Biochemist: What is the target?

Structural biologist: A protein from a Thermoprotei archaeon that contains a DOD-type homing endonuclease domain. The sequence may cover just one domain of it.

Biochemist: The target sequence is: MTIFLHEDKTKTKDLICAWIRAYIDDEGYVDLKTRRIAITSINKNGLRDVKDLLEFLGVSCKVYKIMGGYAYRLVISGTSLARLAQCLKPLHPEKNRRLQELLLIYGYKSLKGGSG

The starting design, a 64-residue minibinder, is: MPKRLTKAERILARLRRRARARVREKLARGEPISPAFRQRVEIFDELREDLREEGLGQYFDALQ

Modelled complex:
């Protein structure tokens, strides 16, 4: 099996997932009303780097200016949440329960088409 | 030019540099380092060790 190049990318993906998990655990919010995960930071370039890491994992997200440019918010919603959940192991059981509930709500929206 | 960091590794190196600068600022102001910050910094240490095993640790450190 020729996996040592894939192992290097897998190690990087694992570290990105772990870092994102810690960031969401500390800075993120699973918002069931707006059906999204939001991460807020005053560091615009830091959030753009986080966005690039998420996109490396195949997770689309958007960064919005808030508080007149004092802070920024990164938002993950829709099918991107399912991709993100594949690599998250939430440290806090309540956030994990909220995440699973959020994924279920999304599934209800796609139930009519029979596709996810 | 020998081996180089991937795009993702360069992004993580930037995030680490910013995190370390923020820690220094907090210490200079007498502000506590939150568990959240510490966890993220520790993940960077794991990346650095993985890169050292590949012979890329010096390049990762040089981005500081």
């Amino acid at each position: 099996m020729t996996i040592f190049l894939h192992e290097d990318k897998t190690k990087t993906k694992d570290l990105i997932c772990a870092w994102i998990r810690a960031y969401i655990d500390d800075e993120g919010y699973v918002d069931l009303k707006t059906r999204r995960i939001a991460i807020t930071s005053i560091n615009k370039n830091g959030l753009r780097d986080v966005k690039d890491l998420l996109e490396f994992l195949g997770v689309s997200c958007k960064v919005y200016k808030i508080m007149g440019g004092y802070a920024y918010r990164l938002v993950i919603s829709g099918t991107s949440l399912a991709r993100l959940a594949q690599c998250l192991k939430p440290l806090h059981p309540e956030k994990n329960r909220r995440l699973q509930e959020l994924l279920l709500i999304y599934g209800y929206k796609s139930l009519k088409g029979g596709s996810g | 030019m020998p081996k180089r960091l991937t795009k993702a590794e360069r992004i993580l190196a930037r995030l680490r540099r910013r995190a370390r600068a923020r820690v220094r600022e907090k210490l200079a102001r007498g502000e506590p380092i939150s568990p959240a910050f510490r966890q993220r910094v520790e993940i960077f240490d794991e990346l650095r060790e993985d890169l050292r095993e590949e012979g890329l640790g010096q390049y990762f450190d040089a981005l500081q």

Where does it sit?

Structural biologist: On a mostly helical surface. The target offers a hydrophobic patch of Leu15, Ile16, Trp19, Leu53 and Phe56, bordered by the acidic Asp26, Glu27, Asp49 and Asp52. The binder lays its first and second helices across it. All the structures and effects we discuss are computed, and none rests on a binding measurement.

Biochemist: What do I43A and E54L do in the binder's second helix?

Structural biologist: They give a predicted loss. The binder's Ile43 rests against the target's Leu15, Ala18 and Trp19, while its Glu54 lies near the like-charged Asp8 of the target. This candidate has no reliable placement. Alanine probably leaves a hydrophobic hollow, though the two replacements can't be judged separately.

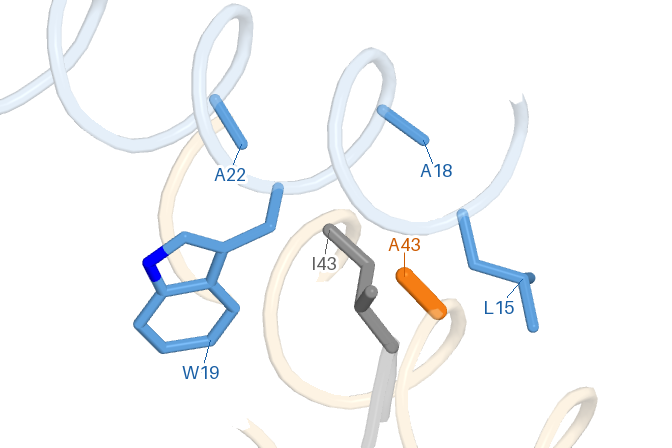
I43A beside the target's Leu15, Ala18, Trp19 and Ala22, with the old side chain gray, the new one orange and target residues blue. Here and below, any dashes link polar atoms that lie close in one sampled model; the text counts only contacts that most of the models share.

Biochemist: And I43V with F44M?

Structural biologist: Computed binding holds level, so the starting design remains the incumbent, our best so far. Val43 reaches the same target residues as isoleucine, and Met44 takes over from phenylalanine against the target's Trp19. Both remain hydrophobic, which plausibly explains the tolerance.

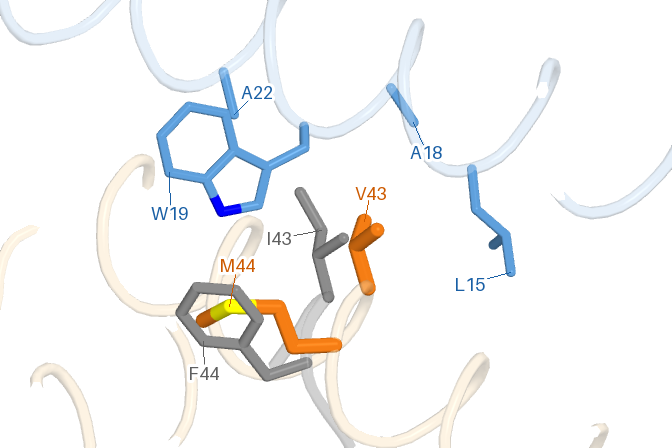
I43V and F44M with the target's Leu15, Ala18, Trp19 and Ala22.

Biochemist: How about I11R in the first helix and L47F in the second?

Structural biologist: A large predicted loss. The binder's Ile11 lies against the target's Asp49, Asp52 and Leu53, and its Leu47 against the target's Leu15. Arginine might seem suited to those aspartates, but no dependable pose emerges. Lost hydrophobic contact or crowding by phenylalanine could be responsible.

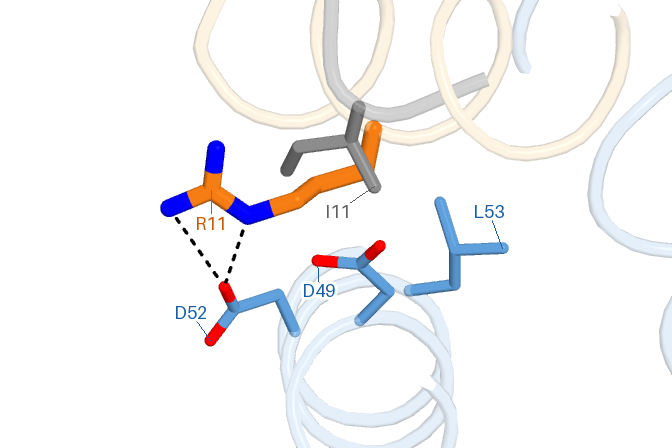
I11R near the target's Asp49, Asp52 and Leu53.

Biochemist: Suppose L47F comes with R18Y instead.

Structural biologist: That is expected to hurt. The binder's Arg18 forms a salt bridge with the target's Asp49, which neutral tyrosine cannot do. Placement is again uncertain. Phe47 is suspect, being common to both candidates, but it never appears alone.

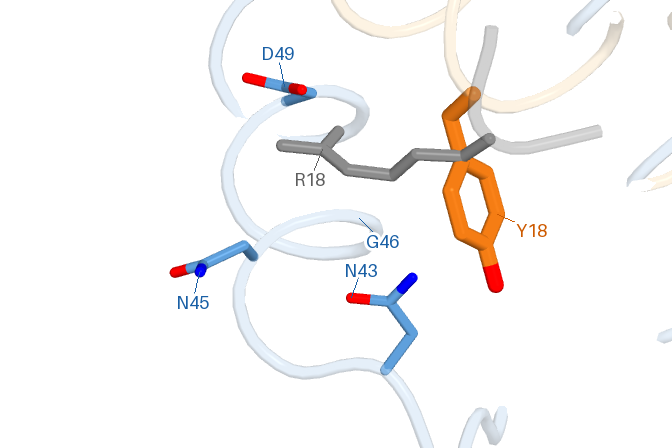
R18Y laid onto the earlier design's pose, near the target's Asn43, Asn45, Gly46 and Asp49.

Biochemist: What does A8P do, early in the first helix?

Structural biologist: Computed binding is essentially unchanged, and the incumbent stays. Proline, often tolerated near the start of a helix, touches the target's Phe56 as alanine does. The pose shifts: the binder's Lys7 gains a salt bridge to the target's Asp52, while its Arg40 loses one to Glu27. These changes may offset each other.

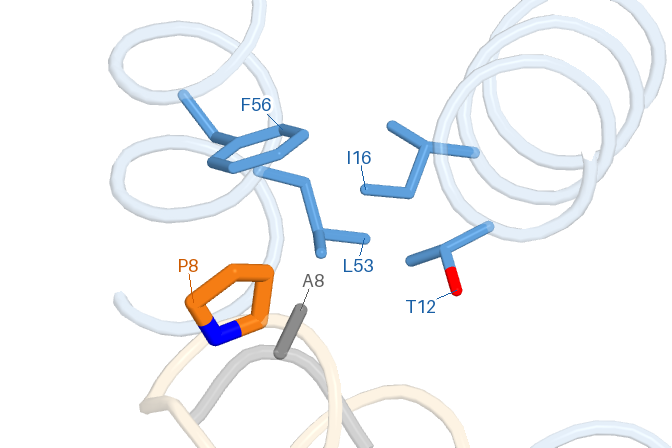
A8P among the target's Thr12, Ile16, Leu53 and Phe56.

Biochemist: And A8P together with E9Q?

Structural biologist: Computed binding goes up, and this candidate becomes the incumbent. Pro8 now meets the target's Ile16 as well as Phe56. Where the binder's Glu9 only grazes the target's Thr12, Gln9 rests against it and forms a hydrogen bond. Since A8P alone is neutral, glutamine appears to make the difference, at least beside proline. Its amide can donate a hydrogen bond, which a carboxylate cannot.

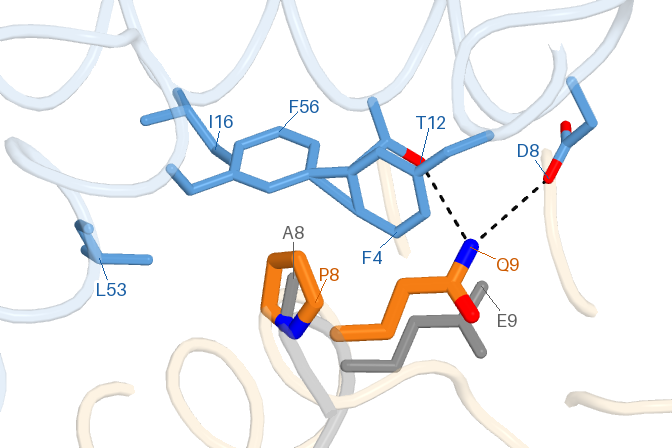
A8P and E9Q with the target's Asp8, Thr12, Ile16 and Phe56.

Biochemist: What about M1N, at the binder's amino terminus?

Structural biologist: No real change is predicted, and it isn't kept. Neither methionine nor asparagine makes lasting contact with the target from this loop.

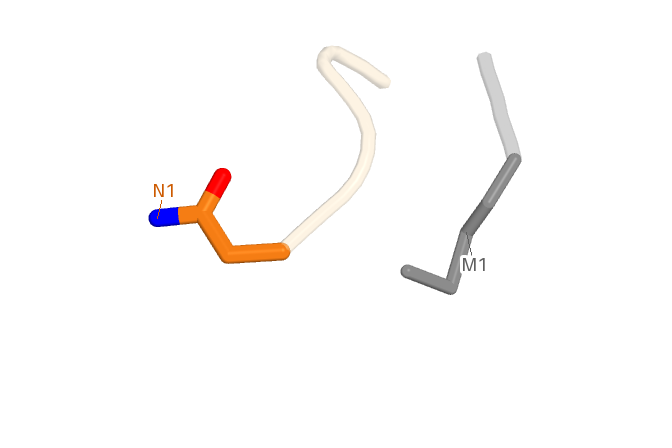
M1N with the old binder laid onto the new pose and no target residue close enough to draw.

Biochemist: How do R14E and L15F fare in the first helix?

Structural biologist: Computed binding goes down. The binder's Leu15 touches the target's Trp19 and Asp49, and phenylalanine extends that to Val50 and Leu53. But Glu14 gives up arginine's salt bridge to the target's Asp49 and brings negative charge toward an acidic patch. That is a likely cost, although the ring may also fit poorly.

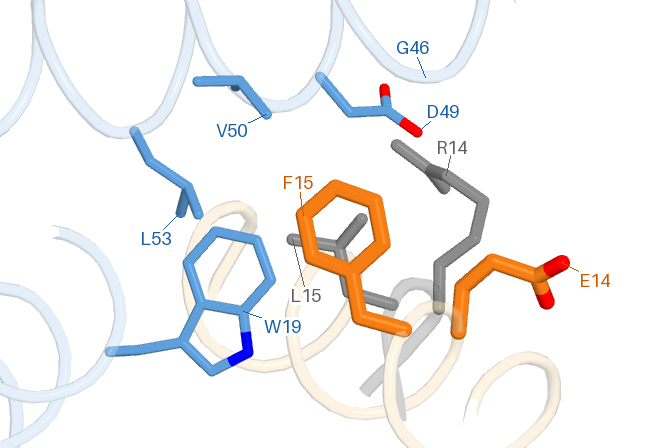
L15F and R14E with the target's Trp19, Gly46, Asp49, Val50 and Leu53.

Biochemist: And L15Y alone?

Structural biologist: It is expected to hurt badly. The binder's Tyr15 still touches the target's Trp19 and hydrogen bonds to the backbone of Gly46, but loses leucine's contact with Asp49. I infer that a long, polar-tipped ring suits this spot poorly, despite the new bond.

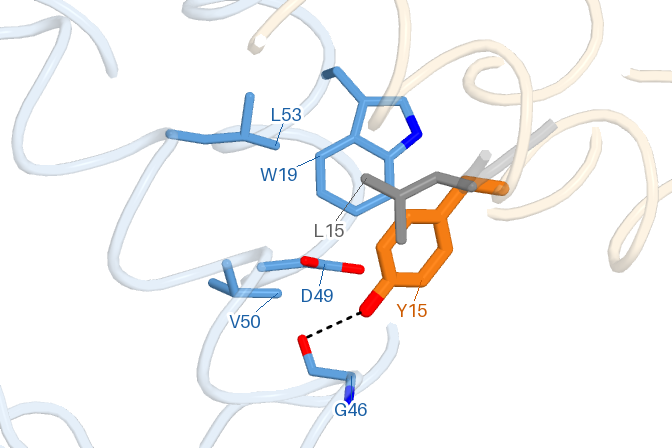
L15Y among the target's Trp19, Gly46, Asp49, Val50 and Leu53.

Biochemist: What happens with I11K and R18T?

Structural biologist: Computed binding falls sharply. The binder's Lys11 keeps isoleucine's neighbours and adds salt bridges to the target's Asp49 and Asp52. However, Thr18 only brushes the target's Asn43, arginine's bridge to Asp49 is gone, and the pose moves. Whichever replacement costs more, the new charge pairs evidently don't compensate.

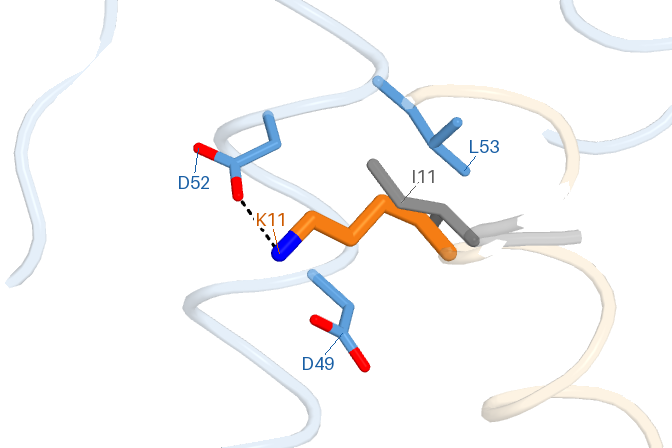
I11K facing the target's Asp49, Asp52 and Leu53.

Biochemist: Take L15V with D50Y, one in each helix.

Structural biologist: The pair is expected to hurt. The binder's Val15 retains contact with the target's Trp19 and Asp49. Its Asp50 hardly reaches the target's Lys11 and Leu15, whereas Tyr50 leans on Asp8 and Lys11 and hydrogen bonds to the Asp8 backbone. Those contacts don't explain the loss, though valine's shorter reach and weaker helix preference might.

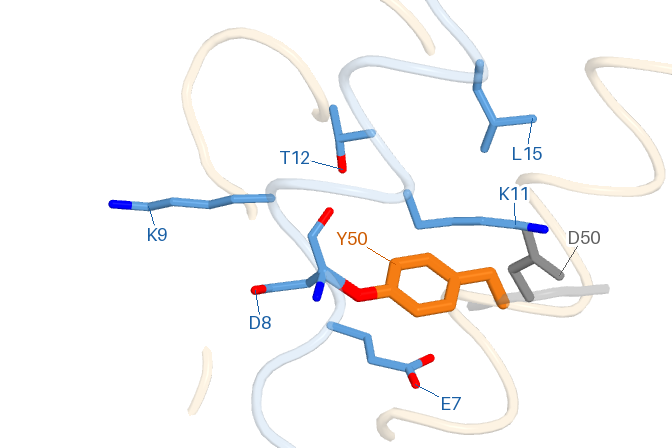
D50Y near the target's Asp8, Lys9, Lys11, Thr12 and Leu15.

Biochemist: And L15I with D50Q?

Structural biologist: This too is a predicted loss. The binder's Ile15 has the same partners as leucine, and Gln50 settles against the target's Lys11, but the binder's Ser34 loses its hydrogen bond to the target's Asp26. Isoleucine, like valine, branches next to the backbone and may fit less well. Removing a negative charge near the target's Lys11 could equally explain both candidates.

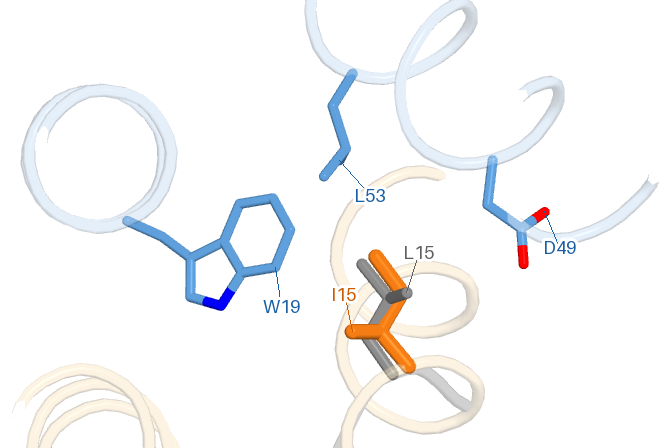
L15I beside the target's Trp19, Asp49 and Leu53.

Biochemist: What if L15Y is combined with A36I?

Structural biologist: There is a large predicted loss, with no trustworthy pose. In the incumbent, the binder's Ala36, in the second helix, sits against the target's Asp26. Isoleucine could crowd it, but L15Y alone is already very costly, so we learn little about position 36.

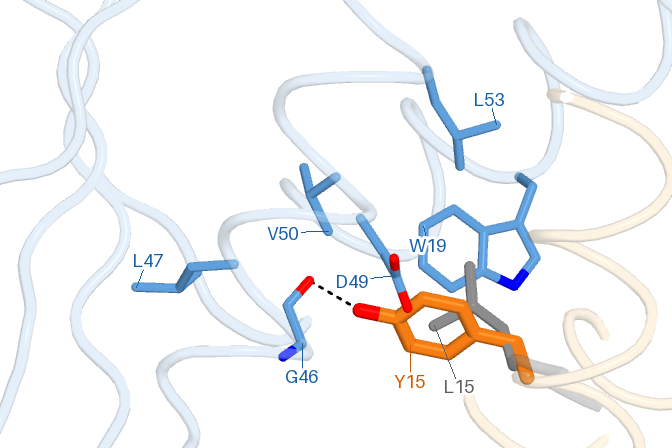
L15Y with the target's Trp19, Gly46, Asp49, Val50 and Leu53.

Biochemist: How about P8A and Q39R?

Structural biologist: Computed binding stays about where it is, as does the incumbent. The binder's Ala8 keeps the target's Phe56 but loses Ile16. Its Arg39 lies against the target's Ala22, where glutamine only skims Arg21. Either both effects are small or they cancel.

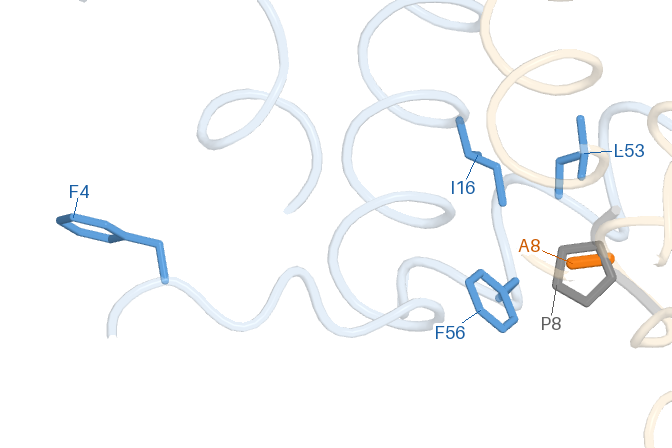
P8A near the target's Phe4, Ile16, Leu53 and Phe56.

Biochemist: What do R40W and F44W do in the second helix?

Structural biologist: They bring a steep predicted loss. The binder's Arg40 runs along the target's Trp19, Ala22 and Tyr23 and forms salt bridges with Asp26 and Glu27. Trp40 instead touches Ala18 and Trp19 and bonds to the target's Leu15 backbone, while the binder's position 44 moves from Trp19 to that same leucine. The bulky rings seem to displace the binder, whose Ile43 loses the target's Trp19 and whose Arg18 loses Asp49.

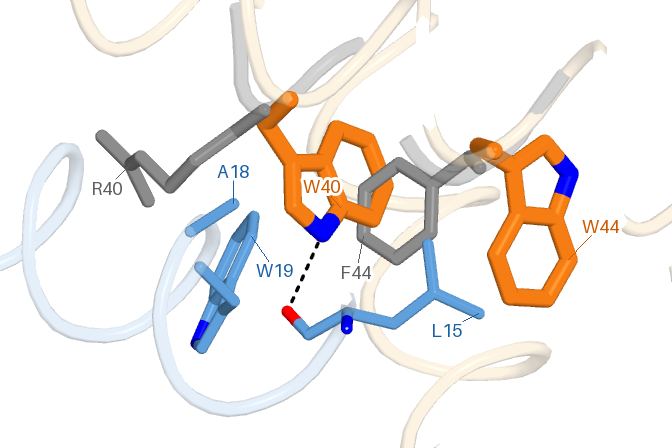
R40W and F44W, with the old binder laid onto the new pose, near the target's Leu15, Ala18 and Trp19.

Biochemist: And P8Y?

Structural biologist: Computed binding drops. Tyrosine meets the target's Ile16 and Phe56, just as proline does, so the contacts offer no clear reason. Perhaps the spot favors something compact, like alanine or proline.

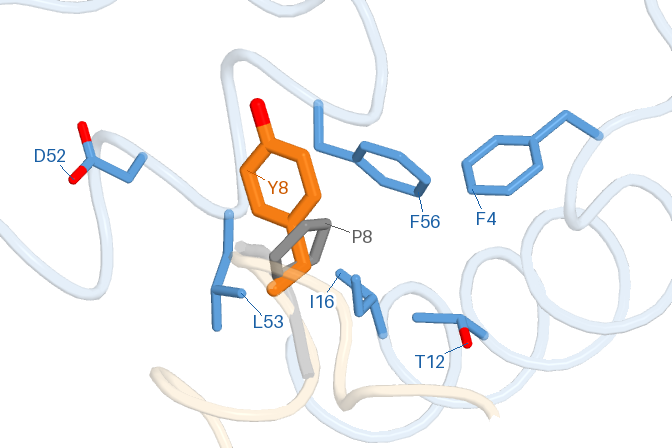
P8Y among the target's Thr12, Ile16, Asp52, Leu53 and Phe56.

Biochemist: What about P8M with L47T?

Structural biologist: Together they are expected to hurt. The binder's Met8 reaches beyond the target's Ile16 and Phe56 to Asp52 and Leu53, but Thr47 loses leucine's hold on the target's Leu15. The hydrogen bond from the binder's Gln9 to the target's Thr12 also disappears. Extra bulk at position 8, polarity at 47, or both may be responsible.

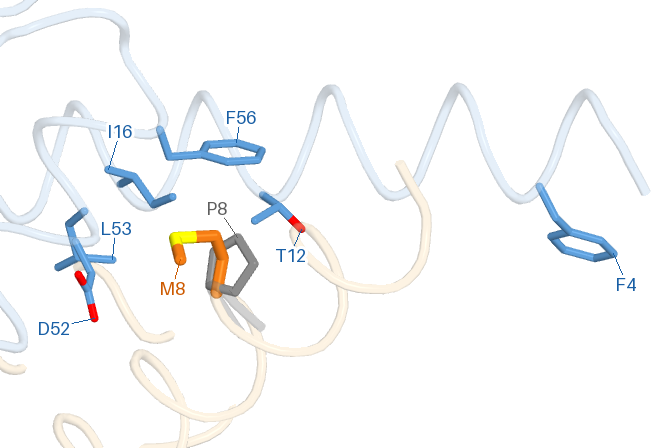
P8M with the target's Thr12, Ile16, Asp52, Leu53 and Phe56.

Biochemist: How does the candidate with R40Q and L47V fare?

Structural biologist: It shows a predicted gain and becomes the incumbent. The binder's Gln40 keeps arginine's contacts with the target's Trp19, Ala22 and Tyr23, exchanging the salt bridges for a hydrogen bond to Asp26. Val47, similar in shape to threonine but nonpolar, stays against the target's Leu15. Shorter side chains may seat the helix better, but neither can take sole credit. The gain comes even though the binder's Gln9 loses its hydrogen bond.

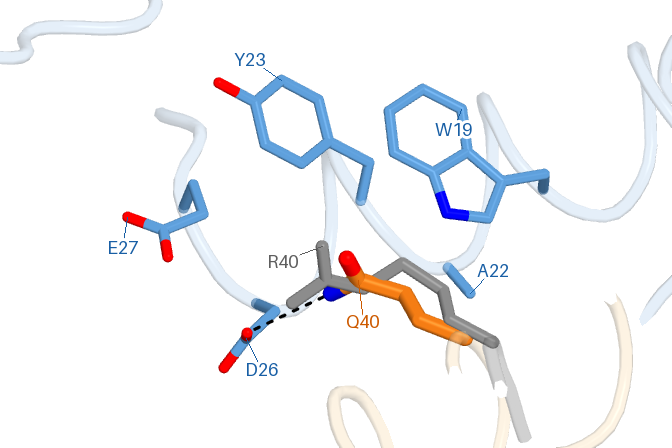
R40Q beside the target's Trp19, Ala22, Tyr23, Asp26 and Glu27.

Biochemist: And E54N, further along the second helix?

Structural biologist: It is expected to help, and is carried forward. The binder's Glu54 has no stable partner, whereas Asn54 rests against the target's Thr10. The binder's Asp50 also reaches Thr10, while losing a salt bridge to the target's Lys11, and its Gln9 regains the bond to Thr12. Shedding a negative charge near the target's Asp8 may let this end settle against the loop.

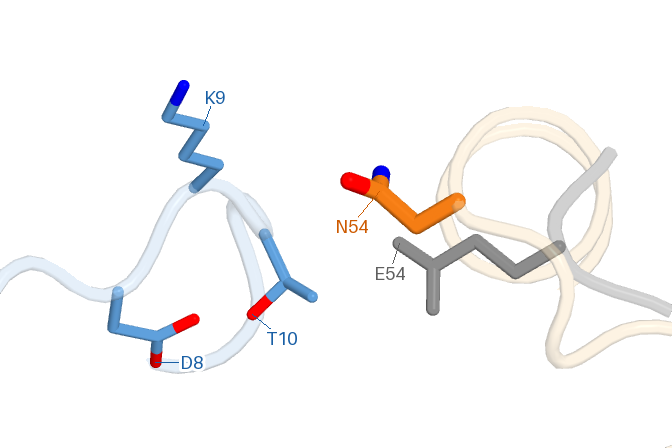
E54N near the target's Asp8, Lys9 and Thr10.

Biochemist: Which design is best overall?

Structural biologist: That one, which carries A8P, E9Q, R40Q, L47V and E54N. It shows a large predicted gain over the start, and its interface is modelled with confidence.

Its sequence is: MPKRLTKPQRILARLRRRARARVREKLARGEPISPAFRQQVEIFDEVREDLRENGLGQYFDALQ

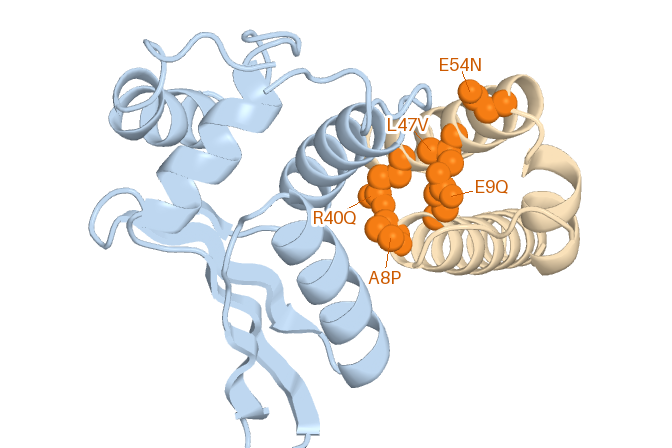
The final complex, with the target pale blue, the binder pale orange and the side chains that differ from the start as orange spheres.

Biochemist: So what does this target want from a binder?

Structural biologist: The predictions favor a hydrophobic centre of modest-sized side chains. The binder's Leu15, Ile43 and Phe44 gather around the target's Trp19, with Val43 and Met44 tolerated as a pair. Ile11 covers the target's Leu53, Val47 meets its Leu15, and a compact proline or alanine at position 8 fits against its Phe56.

Around that centre, they favor basic binder residues facing the target's acids: Lys7 with Asp52, Arg14 with Asp49 and Arg22 with Glu27. Arg18 also seems worth keeping, although its salt bridge is absent from the final model. Neutral amides suit other edges, with the binder's Gln9 at the target's Thr12, Gln40 at Trp19 and Asp26, and Asn54 at Thr10.

They disfavor tyrosine at binder positions 8 and 15. With less certainty, because these replacements come in pairs, they also argue against other substitutes for Leu15, a charge at 11, an acid at 14, alanine at 43, tryptophans at 40 and 44, and phenylalanine or threonine at 47. Extra contacts are not expected to help when they disturb the fit of the centre.